# Reading mutations in a minibinder against a nuclear transport factor 2 family protein

The target is a nuclear transport factor 2 family protein from Oceanospirillales.

Target sequence: MTSIENAVNNLQVLCRAGNVDKLQAECFTPQAMICGEGAPGIASGEATIREVLGYVLEATPNLSISITQAQEITPSVVSTWLQWSCPSDEGPIEFRSLAVWKKVDETWKIVSDMYGLGRF

Starting binder: SAEVAAEFLERLLDGNAAGTEYLAKGITKPQKKLGKKMAKELKKAKNKEEVKKIAKKYKEKAKKLEPDKDKRKPIIEAINQAKFLALFDPKFN

Folding the sequences together gives this model.
Amino acid sequence: MTSIENAVNNLQVLCRAGNVDKLQAECFTPQAMICGEGAPGIASGEATIREVLGYVLEATPNLSISITQAQEITPSVVSTWLQWSCPSDEGPIEFRSLAVWKKVDETWKIVSDMYGLGRF
Amino acid sequence: SAEVAAEFLERLLDGNAAGTEYLAKGITKPQKKLGKKMAKELKKAKNKEEVKKIAKKYKEKAKKLEPDKDKRKPIIEAINQAKFLALFDPKFN
Repeated sequence: MTSIENAVNNLQVLCRAGNVDKLQAECFTPQAMICGEGAPGIASGEATIREVLGYVLEATPNLSISITQAQEITPSVVSTWLQWSCPSDEGPIEFRSLAVWKKVDETWKIVSDMYGLGRF
Repeated sequence: SAEVAAEFLERLLDGNAAGTEYLAKGITKPQKKLGKKMAKELKKAKNKEEVKKIAKKYKEKAKKLEPDKDKRKPIIEAINQAKFLALFDPKFN
């Protein structure tokens, strides 16, 4: 069983690897929803989520992700307040999110993520 | 979109964008004026290439306004964040 810390680390690894399909398959449920600043709406459905993830990976290479806080809601549902940072010329791009994870076959996958710019 | 990014940048500069107060605190009045000019140009951007040109233009202006890299860092980060938000819409290009 993978801990939530390991799941977030794997998310970071896959984001840095740049493989959108693997990132989506390993870290997100098929019914995942993503929304946040700059998004055209609540993204859902495999093709739409793939587009959002692809854009994020293209726009912010070399992401680092850290857990600001985590909350176990049930043994199979966890929320994480995530700080994302991407190096950029003369200063990082910072954004933050709330991700809700569900345990699926002994691994954690994101069911919802909402993000905004800046830091906690 | 570029319009959303411009509105975000204006809120950041006025200290009204949650999560970016750490940047607003370090932005001087001349830097704020520069950032507001950038926001006006961003509202007119038609594609990703124009957004990139605007961001580059205003980073160059910020460097001329404040040669000290540490002192200009908050306005540079604000420009980077606005650029990121403006480019985030996959339909923009």

Nothing here rests on measurement: every structure and every effect on binding is a prediction.

## Helix 1 and the loop after it

The F8Y/K59N mutant, modelled with the target, seems a weaker binder than the reference, meaning the best design so far, which only an improvement replaces. Originally, binder Phe8 rests against target Glu37 and Leu117, while binder Lys59 grazes target Asp89. The mutant cannot be placed reliably, and neither the added hydroxyl nor the lost charge can be singled out.

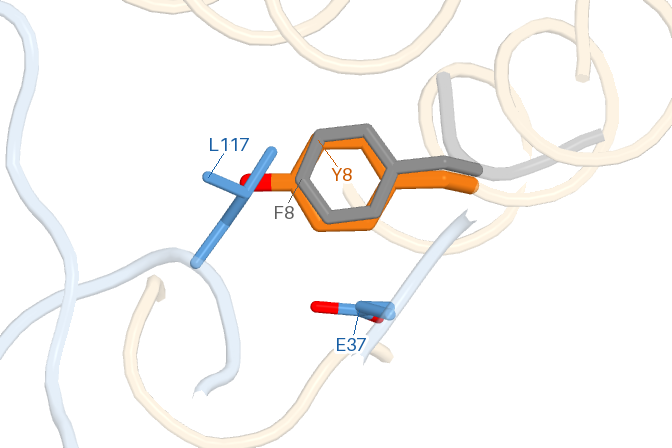
F8Y beside target Glu37 and Leu117, with the old side chain gray, the new one orange and target residues blue. Each close-up shows one of several predicted models, with close polar atoms joined by dashes; the description keeps to bonds found in a majority of the models.

In the T20V mutant, predicted recognition of the target is about the same. Threonine and the similarly sized valine both just brush target Leu117 and Gly118, so the hydroxyl looks dispensable. Binder Gln81 loses contact with target Leu117, and the mutation is not kept.

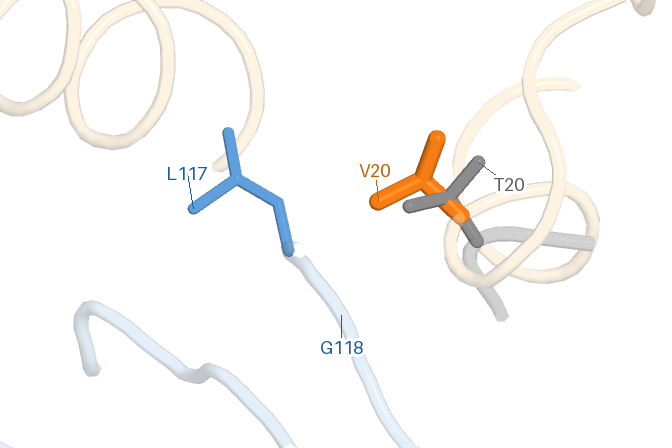
T20V beside target Leu117 and Gly118.

## Helix 5 and the target's acidic loop

For the R72Q/E77R mutant, predicted binding deteriorates sharply. In the reference, binder Arg72 forms a salt bridge with target Glu90, and binder Glu77 lies against target Gly91 and Pro92. No dependable complex emerges for the mutant. Removing the bridge, reversing the charge at 77, or both could be responsible.

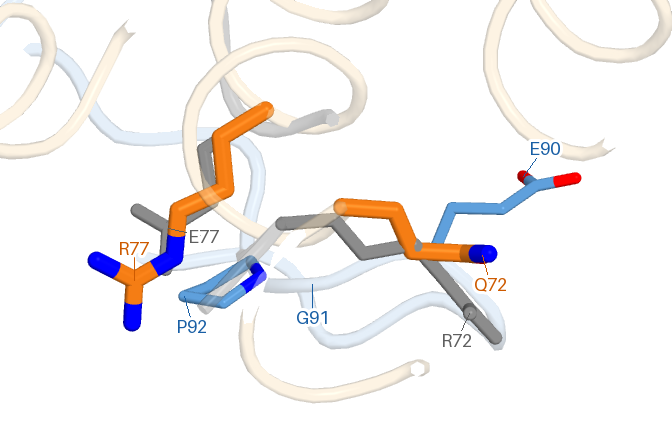
R72Q and E77R with target Glu90, Gly91 and Pro92.

The R72N mutant looks like a weaker binder in the model. Short, neutral asparagine makes no lasting target contact. Binder Lys59 picks up a bridge to target Glu90, but binder Lys69 leaves that residue, and binder Asn80 and Gln81 lose hydrogen bonds to the target backbone. A charge supplied from elsewhere apparently does not replace the arginine.

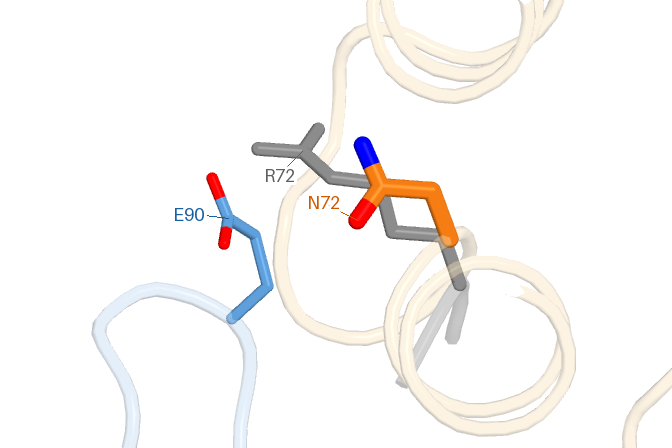
R72N with target Glu90.

In the A82V mutant, predicted recognition is better, and this becomes the reference. Neither side chain touches the target steadily. Binder Gln81 trades its hydrogen bond to target Glu94 for packing and leaves target Leu117, while binder Leu87 loses its backbone hydrogen bond to target Tyr55. These shifts do not explain the gain, though valine might improve packing within the binder.

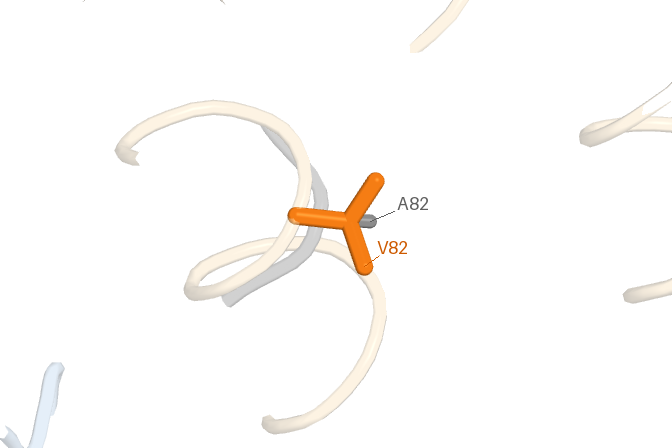
A82V, with no target residue near enough to draw.

## Along helix 5 and into the tail

For the N80S/F88W mutant, binding is expected to deteriorate. Binder Asn80 hydrogen-bonds to the backbone of target Asp89 and Gly91, which the shorter serine fails to do. Binder Phe88 sits against target Val52, Tyr55 and Val56; tryptophan gives up Val56, adds Gly38 and Ala39, and hydrogen-bonds to Tyr115. Binder Lys69 and Arg72 also lose their hold on target Glu90. Either mutation could carry the cost.

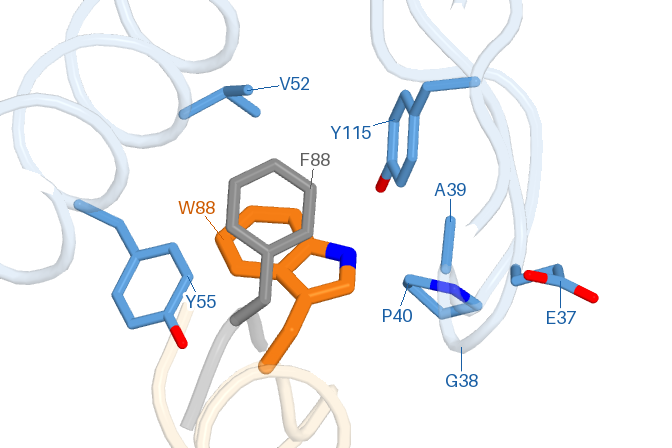
F88W among target Gly38, Ala39, Val52, Tyr55 and Tyr115.

Modelled in the complex, the P74Y mutant appears to bind more weakly. Neither residue has a stable target contact, so the interface offers no explanation. Proline may help shape this early part of helix 5.

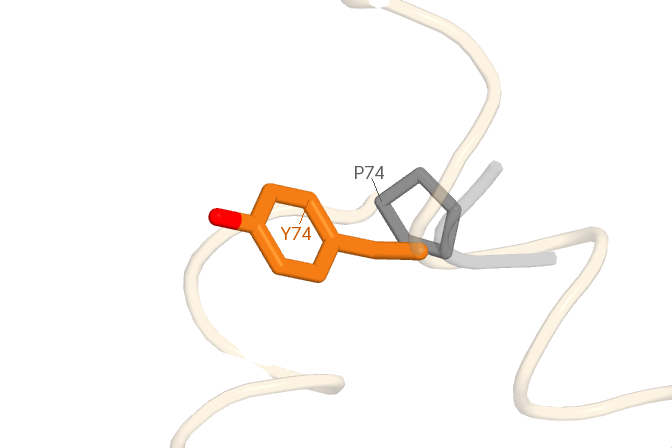
P74Y, with no target residue close enough to show.

In the F84D mutant, predicted recognition is far poorer. Binder Phe84 covers a largely hydrophobic patch of target Ala59, Thr60, Ile93, Phe95 and Leu117, and the mutant finds no convincing placement. Aspartate presumably leaves that patch unfilled while bringing a charge that is costly to bury.

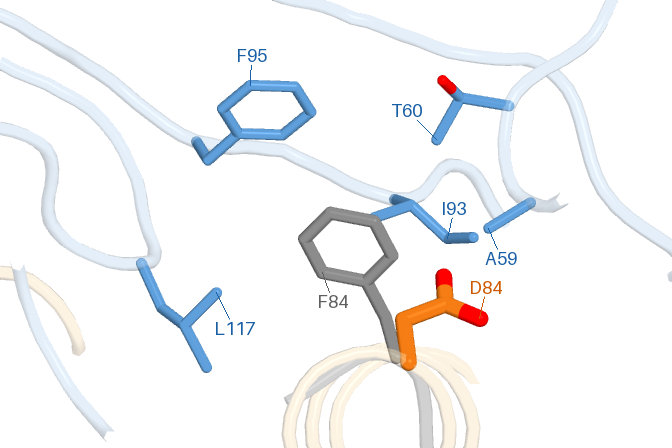
F84D laid onto the reference pose, with target Ala59, Thr60, Ile93, Phe95 and Leu117.

## Helix 2 and target Arg119

For the Y22F mutant, computed binding deteriorates. The ring still lies against target Arg119, but binder Asn80 loses its bond to target Gly91, and binder Glu77 comes near the like-charged target Glu94. The hydroxyl may help set the binder's position, although no hydrogen bond from it to the target is seen.

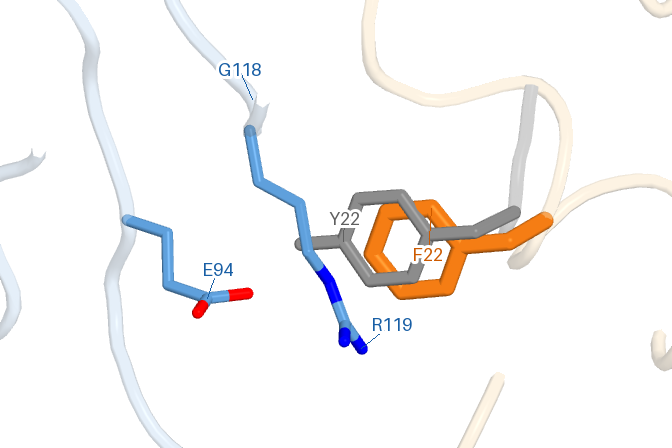
Y22F with target Glu94, Gly118 and Arg119.

The Y22I/K73R mutant is, by prediction, a much weaker binder. It removes the ring that meets target Arg119 and replaces a lysine that only skims target Glu90 and Pro92. The resulting complex is too uncertain to read. A branched side chain may suit arginine's flat guanidinium group less well than a ring does, but K73R could also contribute.

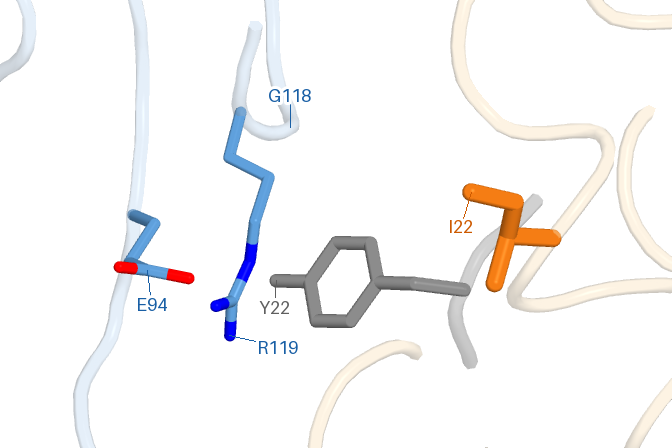
Y22I with target Glu94, Gly118 and Arg119.

## The target's Glu90 and Glu37 loops

In the I76K/D89F mutant, modelled recognition is poorer. Binder position 76 still touches target Glu90, and binder Phe89 reaches target Gly38, Ala39 and Tyr115, where the aspartate had no steady partner. Around target Glu90, binder Lys59 and Asn80 gain contacts while binder Lys63, Lys69 and Arg72 lose theirs. The extra lysine may disturb an already positive cluster, though its effect is not isolated.

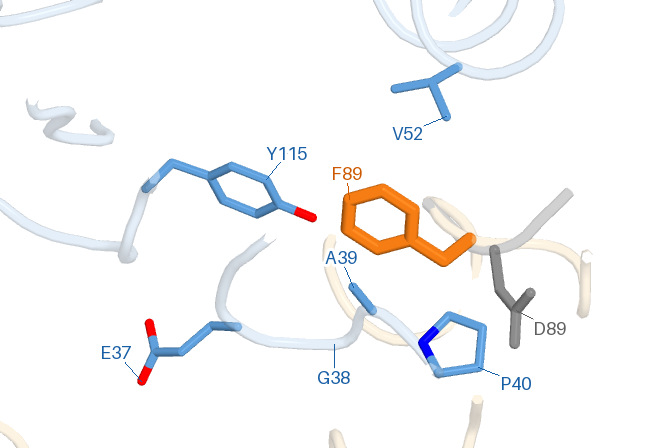
D89F with target Gly38, Ala39, Pro40 and Tyr115.

For the K63R/I76V mutant, predicted binding persists essentially unchanged. Binder Arg63 keeps the bridge to target Glu90 and adds one to target Asp89, while binder Val76 still meets Glu90. These conservative mutations preserve charge and hydrophobic character, but bring no clear gain and are left behind.

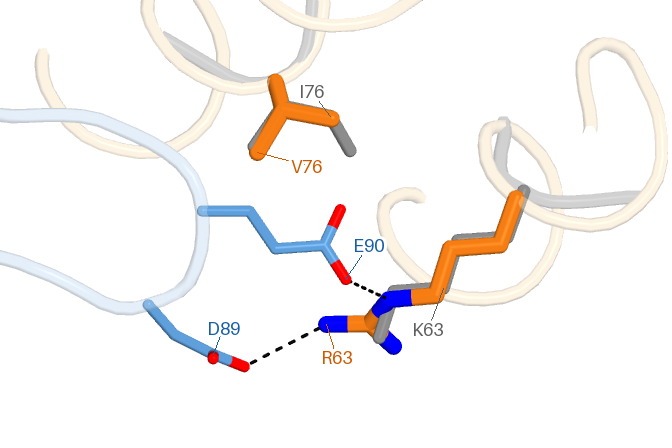
K63R and I76V with target Asp89 and Glu90.

The L85A mutant seems a weaker binder when modelled. Leucine spans target Glu37 and Leu117, whereas alanine reaches only Leu117. Binder Glu77, Asn80 and Phe84 also shed contacts, while binder Val4 and Asp89 pick up target Gly38 and Pro40, respectively. Leucine's bulk probably helps seat the helix.

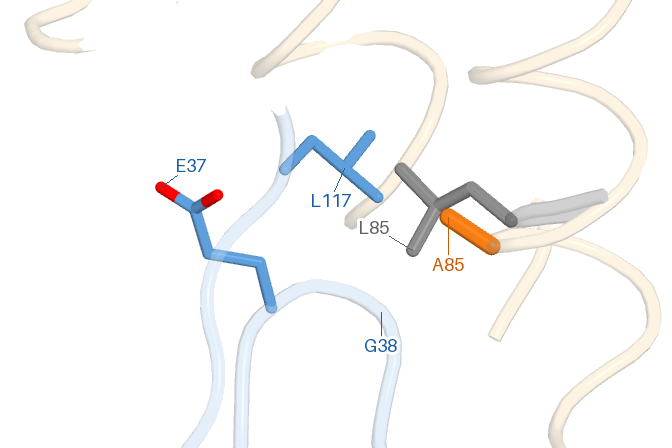
L85A with target Glu37, Gly38 and Leu117.

In the R11Q/K69M mutant, recognition is predicted to be poorer. Binder Arg11, initially bridged to target Glu37, only grazes it in this reference, and glutamine has no steady contact. Binder Met69 lies against target Glu90 as lysine did. Both mutations remove positive charge near acidic target residues, a plausible cause.

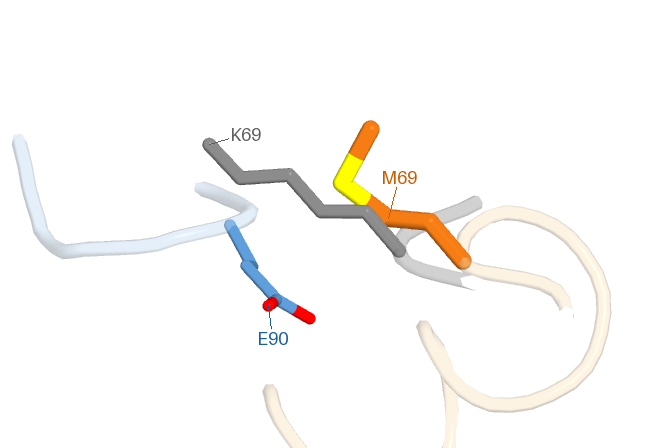
K69M with target Glu90.

For the K69N mutant, modelled binding again deteriorates. Asparagine loses the contact with target Glu90. The bridge from binder Arg72 goes too, as do the bonds from binder Asn80 to the target backbone. The long, positive lysine seems to support this whole network.

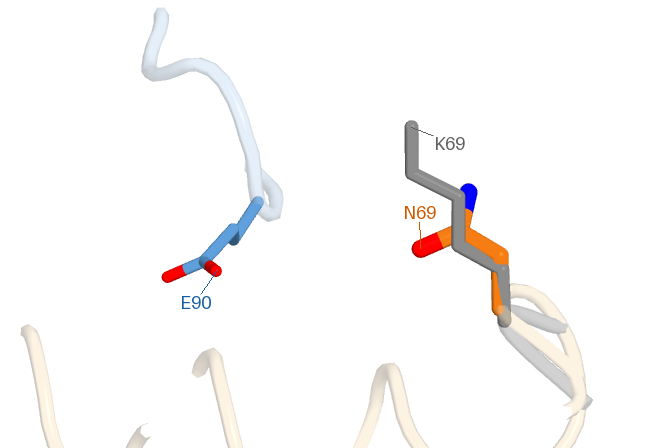
K69N with target Glu90.

The R72K mutant, modelled with the target, appears to be a far weaker binder. Lysine keeps the charge but not the bridge to target Glu90. Binder Lys69 also disengages, and binder Asn80 shifts from the backbone of target Asp89 and Gly91 to that of Glu90. Together with R72N, this suggests that the site needs arginine's reach and forked hydrogen-bonding group.

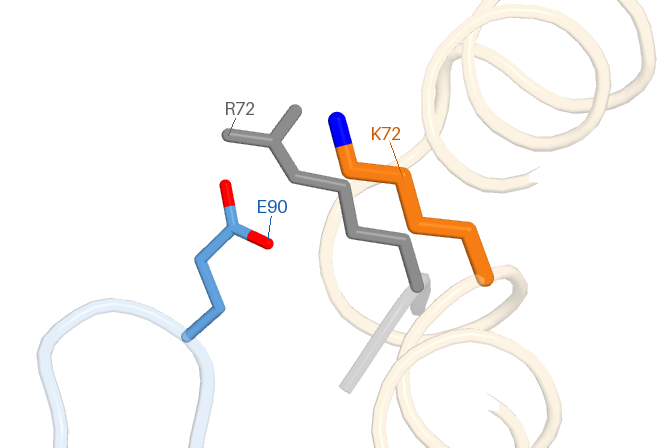
R72K with target Glu90.

## The target's Glu94 strand and the interface rim

In the Q81E mutant, predicted recognition is better, so Glu81 joins Val82 in the reference. Both side chains lie against target Ile93 and Glu94, but the hydrogen bond moves from the backbone of target Gly118 to that of Glu94. A carboxylate is a good acceptor for a backbone NH, which may explain why an acid works beside another acid.

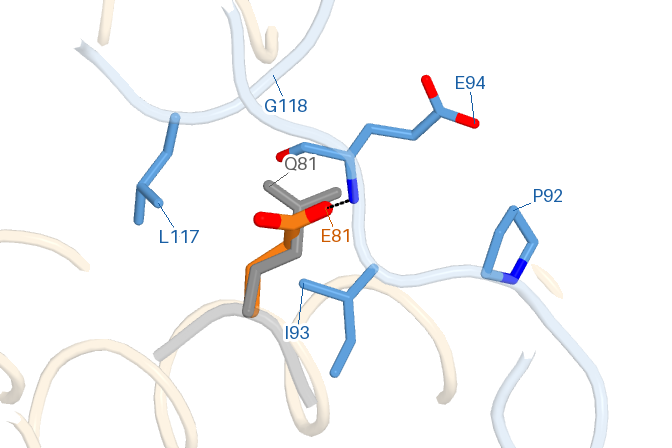
Q81E with target Pro92, Ile93, Glu94, Leu117 and Gly118.

For the E77D/P90T mutant, binding is computed to deteriorate. The shorter binder Asp77 only skims target Gly91 and Pro92, and binder Thr90 loses proline's faint contact with target Pro40. Binder Lys59, Arg72 and Asn80 lose polar links to the target's acidic loop. Reduced reach at 77 is plausible, but so is a loosened tail.

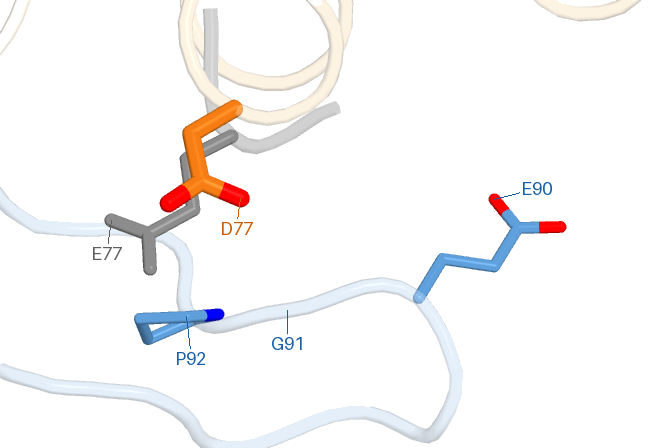
E77D with target Glu90, Gly91 and Pro92.

The T20V/D89E mutant seems a stronger binder in the model, and both mutations are kept. Binder position 20 still just brushes target Leu117 and Gly118, while binder Glu89 now grazes target Glu51. Binder Phe88 gains target Gly38 and Ala39, giving up Tyr115 and a backbone hydrogen bond to Tyr55, and binder Pro90 settles against target Glu51. Since T20V alone changed little, D89E may be repositioning the tail, although that earlier comparison used a different reference.

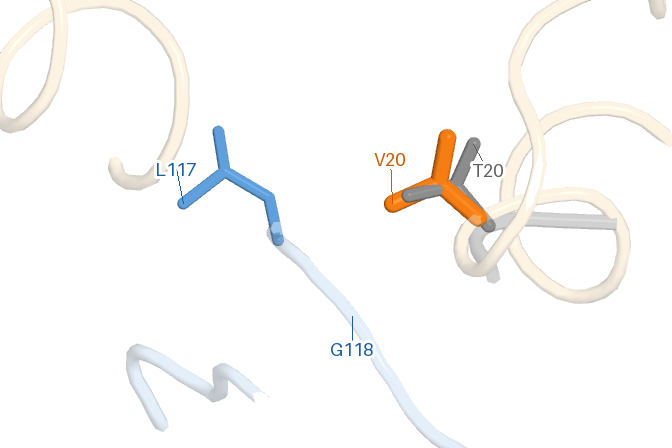
T20V beside target Leu117 and Gly118.

## The whole interface

The best design carries T20V, Q81E, A82V and D89E. It is predicted to bind far better than the start, with a confidently modelled interface.

Final binder: SAEVAAEFLERLLDGNAAGVEYLAKGITKPQKKLGKKMAKELKKAKNKEEVKKIAKKYKEKAKKLEPDKDKRKPIIEAINEVKFLALFEPKFN

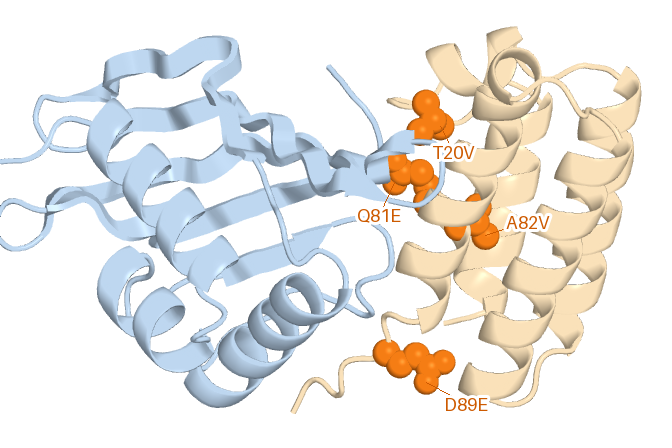
The final complex, with the target pale blue, the binder pale orange and side chains that differ from the start as orange spheres.

The predictions favor large hydrophobic side chains along the end of helix 5, with binder Phe84 on the patch around target Ile93 and Phe95, and binder Leu85 against target Leu117. In the final model, binder Phe8 also meets Leu117, and binder Phe88 and Phe92 cover target Ala39 and Val52, though none of these was changed alone. Opposite target Arg119, tyrosine is preferred at binder position 22.

At target Asp89 and Glu90, they favor arginine specifically at binder position 72 and lysine at 69, accompanied by positive side chains at 59 and 63. Binder Asn80 and Glu81 supply hydrogen bonds to the target backbone. Away from the main contacts, binder Pro74, Val82 and probably Glu89 are preferred.

They argue against putting an acid at binder position 84, shrinking 85, or stripping positive charge from around the acidic loop. Even swaps as mild as R72K and Y22F are predicted to cost affinity, and no mutant that loses the Arg72 bridge makes up for it with new contacts elsewhere.